# Minibinder variants on a helical face of a GntR family regulator

The surface covered by the binder was mostly one exposed helix of a bacterial GntR family transcriptional regulator. A tyrosine, a leucine and a phenylalanine formed a hydrophobic patch along it, bordered by glutamates and lysines. All structures and binding outcomes described here were computed, and none was measured.

Target sequence: MSHDNYSLSARVYNHIRDGILAGTFAKGDELKEKNIGDELGVSRTPVREALRQLELEGLVSIIPNKGAFVEGVSTDDIRDIYEIRALLEGLCARWAATRISDELMAAMEENIYLTEFHEKKGNAKKLLELDNRFHELLYEAGGSKELMRVLKDYHEYVGRVRKVTLGETKRAKNSTHEHKQICEAIKNHDALLAEKCAREHINNSKENMEHLGWENLIK

Starting minibinder, 64 residues: MTLEERKRRAERALSRVTGNEGLKNLFMEELRRAEASGDDASFSNTIDVIVELAERFLRARAAN

Computed backbone of the complex, before any changes:
């Protein structure tokens, strides 16, 4: 196997995974090796390798003699991820309160004021962009490459669910307020309060999703 | 008060935002964008939001 096959398999994997997480590949869709290969300009081998990796992660099922099908994100997995995120984002905020640079602090404050601006204007698309940026800043401020990698992966995995919930006016206002609380605690170097605010922020998101119905959020 | 007078009020509020030039510049850009849109109601609303947020920033700094 050449170095090119590893790179091609990774490209195919990312293409399919991103489509599944964004919802452009819907649950139940058949993923035909030939069609994917033709679309991406690759042979069937890297496609098959990518599909097997996606099956190991539960995003695809490969049914012998029938083909490969999209499973999508699991409601049980999303629920578990939110439990884990609450603890790890809390830890991240606690570390950020003692580690954040002046530059990251300024960027986080700018993000908060821009989020408030667009929340007051009702610009849901911009609010999703600013939410993504807030969490990127927080994960970087935590000062741990491994924690940042894990949190980024989870944040991407639940991206479609976050898009739906941030489209609700009440949740968007509450989320904006919660980001402000986290930012203020970090600015004041109050590590325990920062941890508490970040954990509660994720728990509030989880509770909002339970009210909306987990199954309704990923359909 | 005319939109031009209210715009100048927002600019004066932003001029008092010292110590965070990034925030001042970002709000000035949003103000310019809203004016360029030609939508007077949106521009009026943007002015009010910017003044509110600038004044809150200044109050937060005075409390520290």
């Amino acid at each position: 196997m050449s170095h090119d096959n590893y790179s091609l398999s990774a490209r195919v994997y990312n293409h399919i995974r991103d489509g599944i997480l964004a919802g452009t590949f819907a649950k139940g869709d058949e993923l035909k090796e030939k069609n994917i290969g033709d679309e991406l300009g690759v042979s069937r081998t890297p496609v098959r390798e990518a599909l097997r990796q996606l099956e190991l992660e539960g995003l695809v099922s490969i049914i012998p003699n029938k083909g490969a099908f999209v499973e999508g994100v699991s409601t049980d997995d999303i629920r578990d991820i939110y439990e884990i995120r609450a603890l790890l984002e809390g830890l991240c905020a606690r570390w950020a309160a003692t580690r954040i640079s002046d530059e990251l602090m300024a960027a986080m404050e700018e993000n908060i004021y821009l989020t408030e601006f667009h929340e007051k204007k009702g610009n849901a698309k911009k609010l999703l962009e600013l939410d993504n940026r807030f969490h990127e800043l927080l994960y970087e401020a935590g000062g741990s490459k491994e924690l940042m990698r894990v949190l980024k992966d989870y944040h991407e995995y639940v991206g479609r669910v976050r898009k739906v919930t941030l489209g609700e006016t009440k949740r968007a206002k509450n989320s904006t307020h919660e980001h402000k609380q986290i930012c203020e605690a970090i600015k004041n170097h109050d590590a325990l309060l920062a941890e508490k605010c970040a954990r509660e922020h994720i728990n509030n998101s989880k509770e909002n999703m339970e009210h909306l119905g987990w199954e309704n959020l990923i359909k | 008060m005319t939109l031009e007078e209210r715009k100048r009020r927002a600019e004066r509020a932003l001029s008092r935002v010292t110590g965070n030039e990034g925030l001042k510049n970002l709000f000035m850009e949003e103000l310019r964008r809203a004016e360029a849109s030609g939508d007077d109601a949106s521009f009026s609303n943007t002015i009010d939001v910017i003044v509110e947020l600038a004044e809150r920033f200044l109050r937060a700094r005075a409390a520290n």

Two binder helices met this face. From helix 2, Leu23 lay against target Glu110 and Tyr113, Leu26 against Leu114, Phe27 against Tyr113, and Glu30 against Phe117. From helix 3, Thr46, Val49, Ile50 and Leu53 surrounded target Phe117, while Phe57 met target Tyr113. Polar side chains on that helix reached target Glu116, Lys120 and Lys121.

Every mutation below was in the binder, and each step was compared with the parent sequence, meaning the best design up to that point.

## Step 1: Asn20→Asp + Asn45→Asp

Asn20→Asp + Asn45→Asp weakened predicted binding. Asn20, in a loop, had grazed target Glu110, and Asn45 on helix 3 had hydrogen-bonded to target Lys121. The variant could not be placed reliably, so its contacts were unknown. A carboxylate near Glu110 may have been repelled, though the two mutations were not separated.

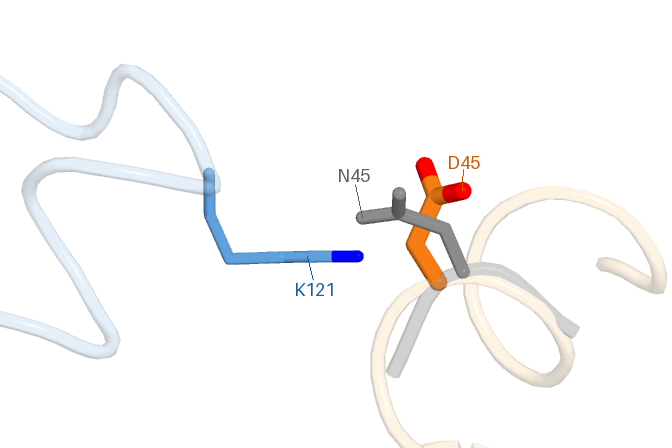
Asn45→Asp beside target Lys121, overlaid on the parent's pose, with the old side chain gray, the new one orange and the target residue blue. The close-ups each come from a single predicted structure, whose polar contacts are dashed; a bond that most other predictions lack is treated as absent in the text.

## Step 2: Asn45→Tyr + Leu53→Met

Predicted binding was also weaker with Asn45→Tyr + Leu53→Met, and no dependable pose emerged. A bulky ring replaced the small amide bonded to target Lys121, while a flexible chain replaced the leucine seated against target Glu116 and Phe117. Either could have loosened the fit of helix 3.

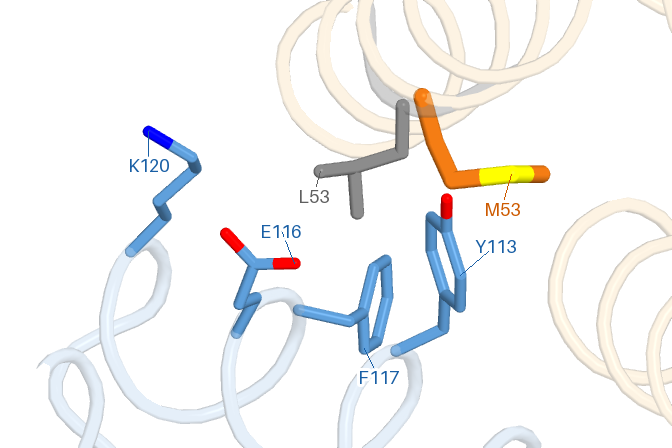
Leu53→Met on the parent's pose, with target Tyr113, Glu116, Phe117 and Lys120.

## Step 3: Leu53→Tyr

Leu53→Tyr alone gave weaker predicted binding. The binder's position became uncertain, but the leucine's setting suggested a reason: the space against target Glu116 and Phe117 probably suited a compact aliphatic group better than a long, rigid phenol.

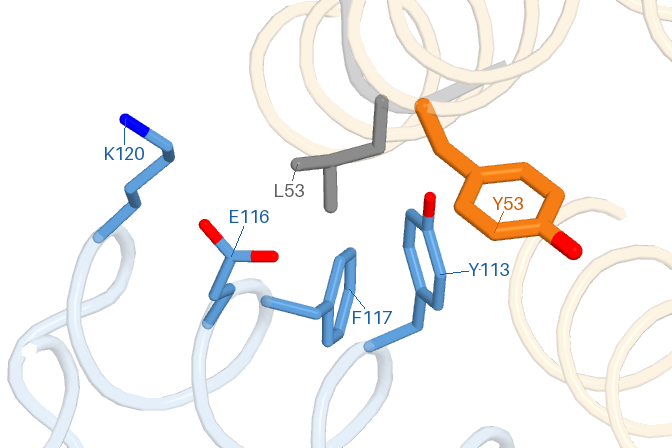
Leu53→Tyr superimposed on the parent's pose, among target Tyr113, Glu116, Phe117 and Lys120.

## Step 4: Thr46→Gln + Arg56→Asn

With Thr46→Gln + Arg56→Asn, binding was predicted to be weaker. On helix 3, Thr46 had both touched target Phe117 and hydrogen-bonded to Lys121, while Arg56 had formed a salt bridge with target Glu116. The new complex was poorly defined. Glutamine may have been too long for the first role, and asparagine lacked the reach and charge for the second.

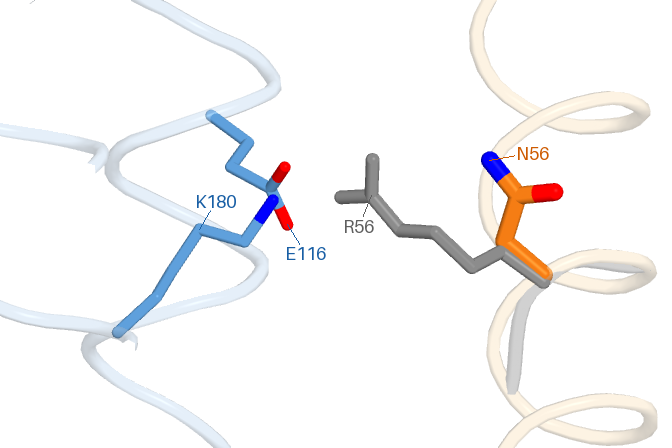
Arg56→Asn on the parent's pose, near target Glu116 and Lys180.

## Step 5: Ser42→Asp

The single mutation Ser42→Asp weakened predicted binding. Ser42, early in helix 3, had made hydrogen bonds to target Lys121, including one involving backbone. An acid might seem a natural partner for lysine, yet the variant found no convincing placement. Hydrogen-bond geometry perhaps mattered more here than charge.

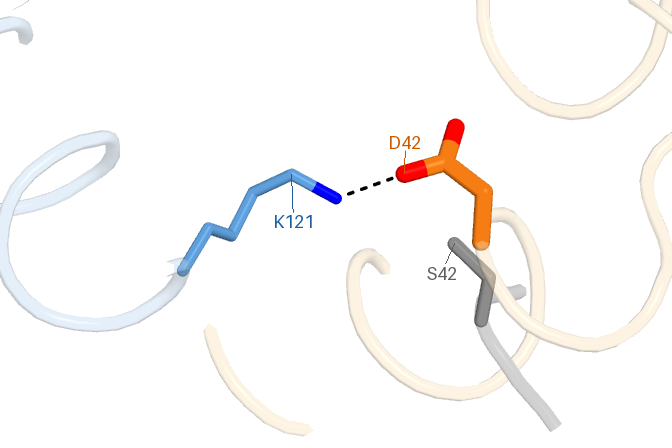
Ser42→Asp and target Lys121.

## Step 6: Arg56→Lys

Arg56→Lys came out weaker in predicted binding. The positive charge that had paired with target Glu116 remained, but the pose was no longer trustworthy. Arginine's longer reach and broad, hydrogen-bonding guanidinium group may have let it engage that glutamate despite the nearby charge of target Lys180.

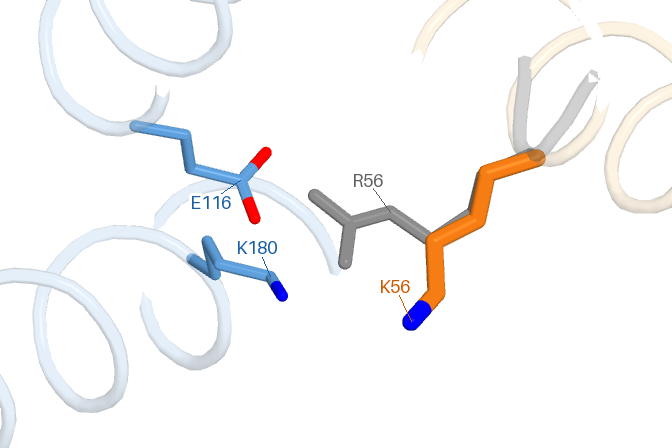
Arg56→Lys overlaid on the parent's pose, with target Glu116 and Lys180.

## Step 7: Glu52→Phe

Weaker predicted binding followed Glu52→Phe. This helix 3 glutamate had formed a salt bridge with target Lys120, and the variant had no reliable pose. Trading an ion pair for a hydrophobic ring at the polar rim was a plausible cause.

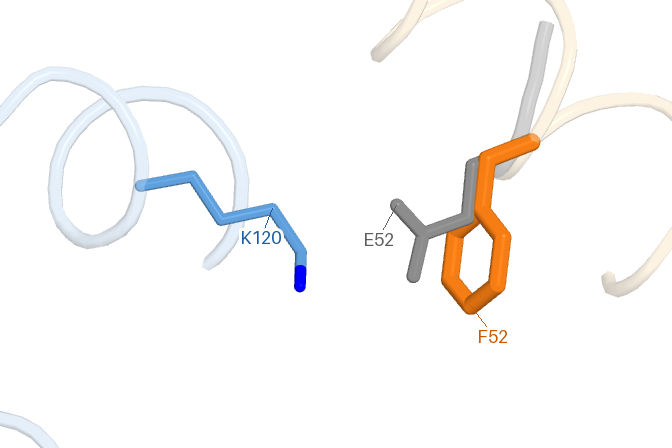
Glu52→Phe on the parent's pose, beside target Lys120.

## Step 8: Glu52→Tyr + Arg56→Met

Glu52→Tyr + Arg56→Met likewise left predicted binding weaker. Neither neutral replacement could keep the original salt bridges, to target Lys120 and Glu116 respectively. The binder was not placed with confidence, suggesting that extra hydrophobic surface was a poor substitute. The starting design remained the parent sequence.

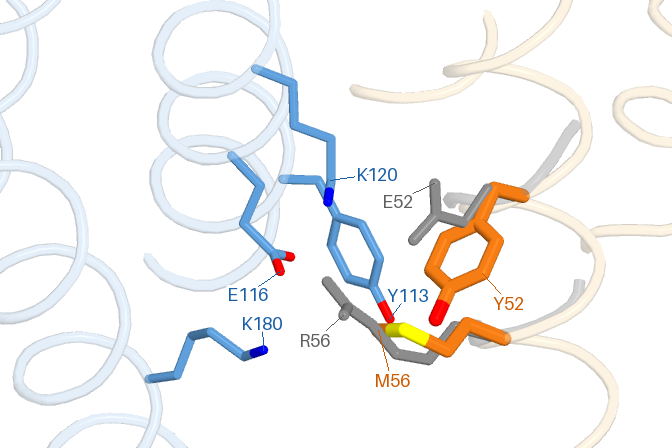
Glu52→Tyr + Arg56→Met on the parent's pose, with target Tyr113, Glu116, Lys120 and Lys180.

## Step 9: Ser42→Asn + Asn45→Asp

Ser42→Asn + Asn45→Asp made predicted binding far stronger, and both mutations entered the parent sequence. Asn42 preserved the hydrogen bonding to target Lys121, while Asp45 turned a hydrogen bond to that lysine into a salt bridge. A neutral amide and an acid, one helical turn apart, apparently suited Lys121 well. Neither could take sole credit, and Asp45 had also been present in the weaker variant of step 1.

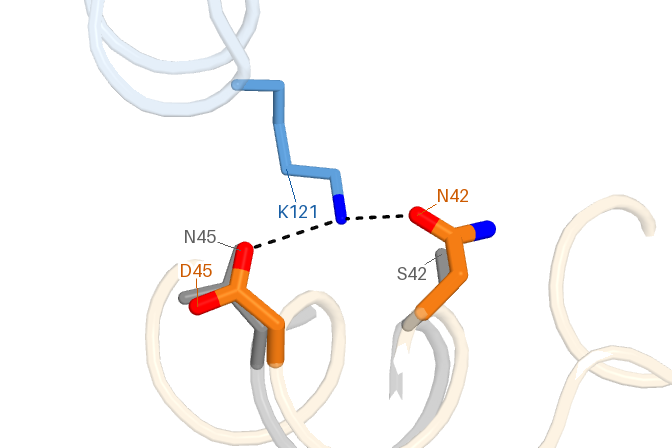
Ser42→Asn + Asn45→Asp around target Lys121.

## Step 10: Asn20→Asp + Glu30→Asp

Against the new parent sequence, Asn20→Asp + Glu30→Asp gave much weaker predicted binding. Asn20 had rested on target Glu110 and Glu30 on target Phe117, whereas the variant's placement was uncertain. Shortening residue 30 may have withdrawn it from the ring, and Asp20 again put an acid near an acid.

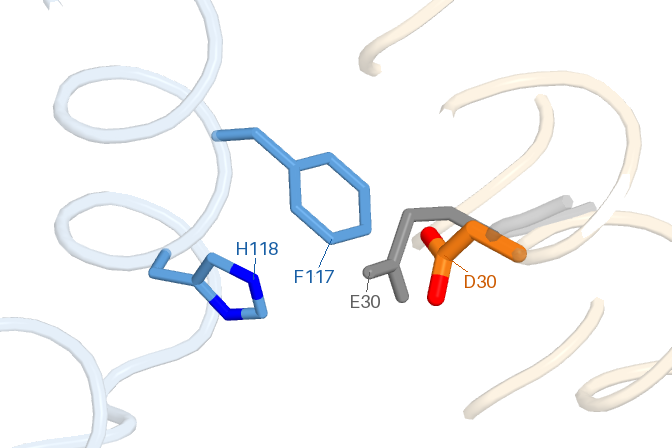
Glu30→Asp superimposed on the parent's pose, near target Phe117 and His118.

## Step 11: Arg61→Gln

Predicted binding became weaker with Arg61→Gln. Neither side chain, near the end of helix 3, made a persistent contact with the target, so the contacts did not explain the result.

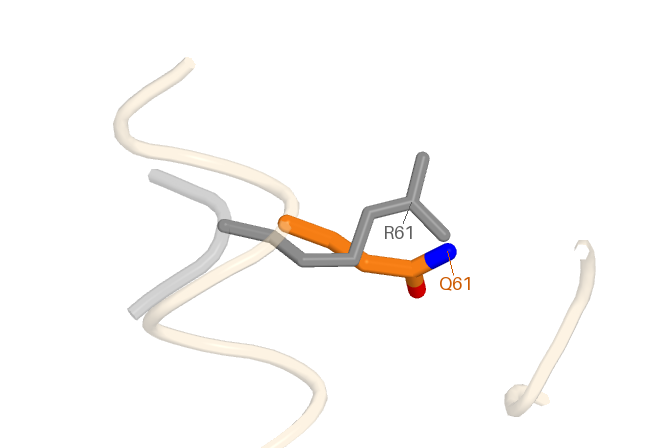
Arg61→Gln, with no target residue near enough to draw.

## Step 12: Phe27→Ile + Leu53→Tyr

Phe27→Ile + Leu53→Tyr weakened predicted binding greatly. Phe27 had covered target Tyr113 and Leu114, and Leu53 had lain against target Glu116 and Phe117. No credible pose remained. Isoleucine may have left a gap beneath helix 2 while tyrosine, already unfavorable in step 3, crowded helix 3.

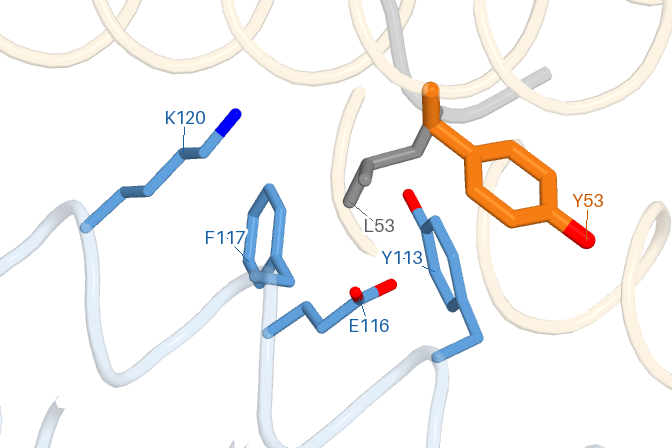
Leu53→Tyr with target Tyr113, Glu116, Phe117 and Lys120.

## Step 13: Met28→Ala + Leu58→Glu

Binding was predicted to be stronger with Met28→Ala + Leu58→Glu, and the pair was carried forward. Neither position, on helices 2 and 3 respectively, touched the target consistently before or after. The contacts offered no explanation, although an effect on the binder's own fold or surface charge was possible.

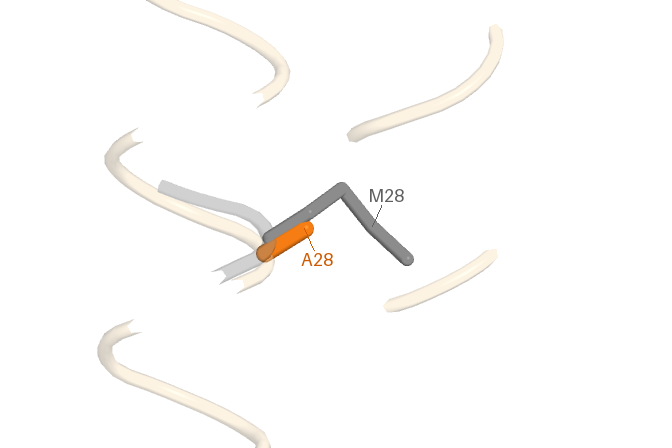
Met28→Ala, with no target residue within drawing range.

## Step 14: Leu26→Gly

Leu26→Gly strengthened predicted binding and joined the parent sequence. Leucine had pressed against target Glu110 and Leu114, whereas glycine only brushed Leu114. Its neighbors gained, however: binder Leu23 now reached Leu114, and binder Glu30 both packed against and hydrogen-bonded to target His118. Removing the side chain seemed to let helix 2 settle more closely, outweighing glycine's usual cost in a helix.

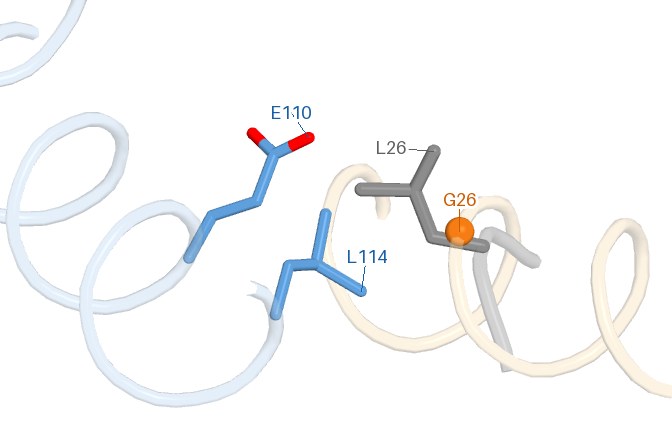
Leu26→Gly facing target Glu110 and Leu114.

## Step 15: Arg56→Leu

Arg56→Leu produced far weaker predicted binding. The salt bridge to target Glu116 disappeared and the binder adopted a different pose, with Leu56 against target Glu83, Ile84 and Leu87. Together with the earlier replacements, this suggested that arginine helped hold the binder on its original site.

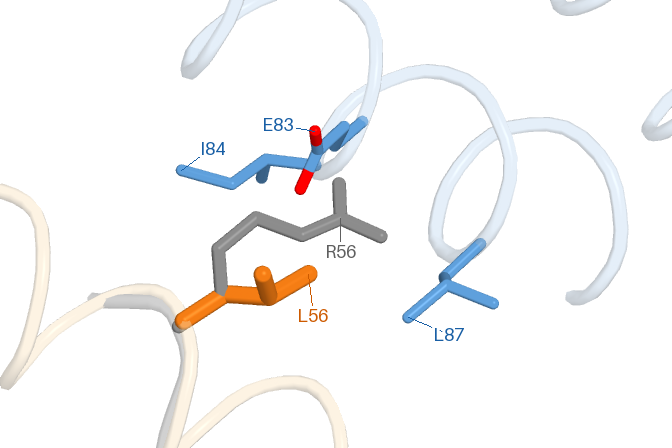
Arg56→Leu with target Glu83, Ile84 and Leu87, the parent binder overlaid on the variant's pose.

## Step 16: Asp45→Asn + Arg61→Gln

Predicted binding was essentially unchanged by Asp45→Asn + Arg61→Gln, so the parent sequence was retained. Residue 45 returned from a salt bridge to a hydrogen bond with target Lys121, and residue 61 still had no lasting contact. The charge at 45 therefore looked dispensable in this background, though the accompanying mutation prevented a clean comparison.

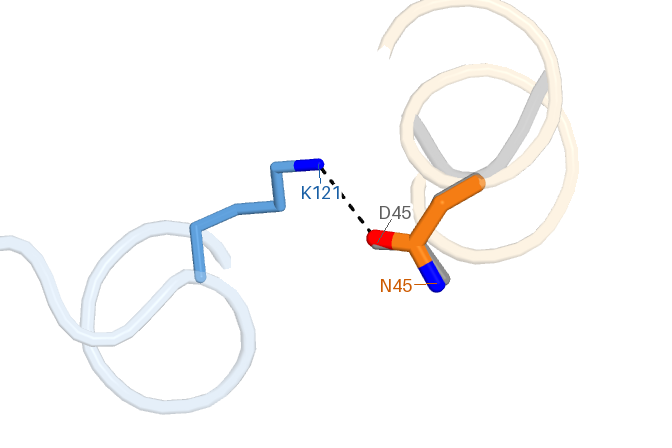
Asp45→Asn beside target Lys121.

## Step 17: Phe27→Met + Asn42→Leu

With Phe27→Met + Asn42→Leu, predicted binding was much weaker, and the complex could not be modelled confidently. Methionine removed the flat ring that had met target Tyr113 and Leu114, and leucine offered no side-chain hydrogen bond to target Lys121. Either loss could have been responsible.

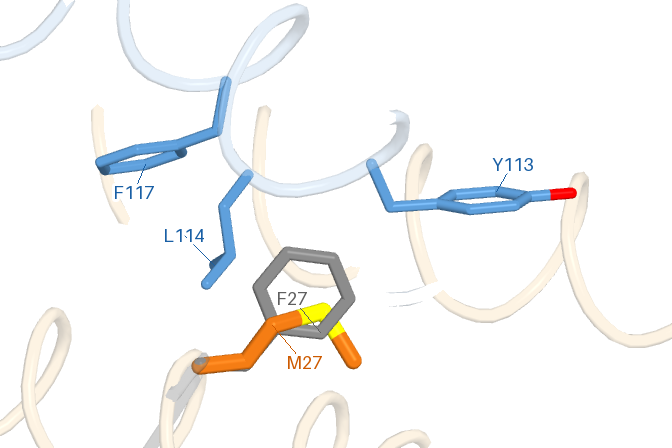
Phe27→Met on the parent's pose, with target Tyr113, Leu114 and Phe117.

## Step 18: Gly26→Ile + Asp45→Glu

Gly26→Ile + Asp45→Glu sharply weakened predicted binding. Locally both looked reasonable: Ile26 contacted target Glu110 and Leu114, and Glu45 lay along target Lys121 with the salt bridge intact. But binder Leu23 lost Leu114, and binder Glu30 lost its packing and hydrogen bond with target His118. This reversal of step 14 suggested that bulk at 26 propped helix 2 away, although Glu45 may have contributed.

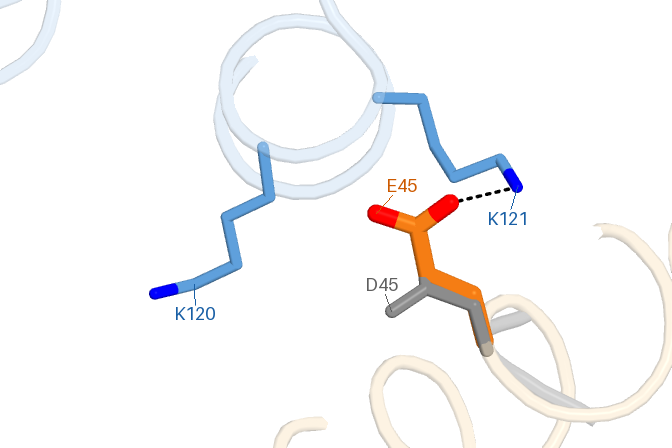
Asp45→Glu near target Lys120 and Lys121.

## Leu26→Gly + Met28→Ala + Ser42→Asn + Asn45→Asp + Leu58→Glu

The best design overall was that of step 14, carrying these five mutations. Its modelled interface was confident, and its predicted binding was far stronger than the starting design's.

Final sequence: MTLEERKRRAERALSRVTGNEGLKNGFAEELRRAEASGDDANFSDTIDVIVELAERFERARAAN

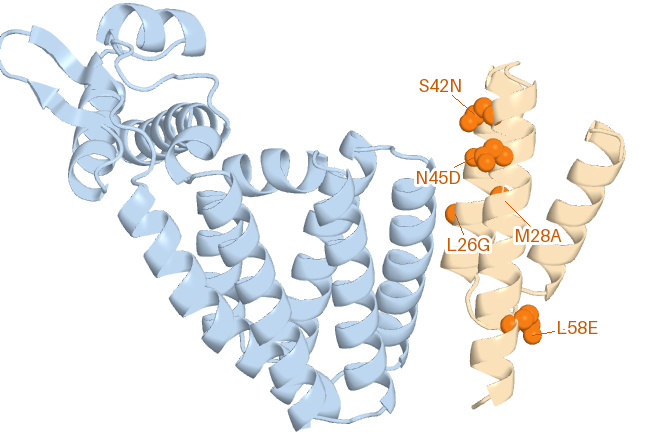
The whole final complex, with the target pale blue, the binder pale orange and side chains that differ from the start as orange spheres.

## What the predictions favored

The predictions favored a closely fitted cover for target Tyr113, Leu114 and Phe117, with an aromatic ring at binder position 27 and a compact leucine at 53. Binder Leu23, Thr46, Val49, Ile50 and Phe57 completed it, though none was varied alone. Glycine was preferred at 26, where it apparently let the long Glu30 side chain reach target His118.

At the rim, the preferred partners were specific: arginine at 56 for target Glu116, and asparagine at 42 with aspartate or asparagine at 45 for target Lys121. Neutral binder Asn20 ended up hydrogen-bonded to the backbone of target Ala106. Glutamate at 52 fared better than aromatic replacements, although its salt bridge was not among the final contacts.

The changes to avoid, on these predictions, were bulk at 26, aspartate at 42, tyrosine at 53 and replacement of Arg56. Paired mutations also argued, less directly, against an acid at 20, a shorter side chain at 30, a hydrophobic one at 42 and loss of the ring at 27.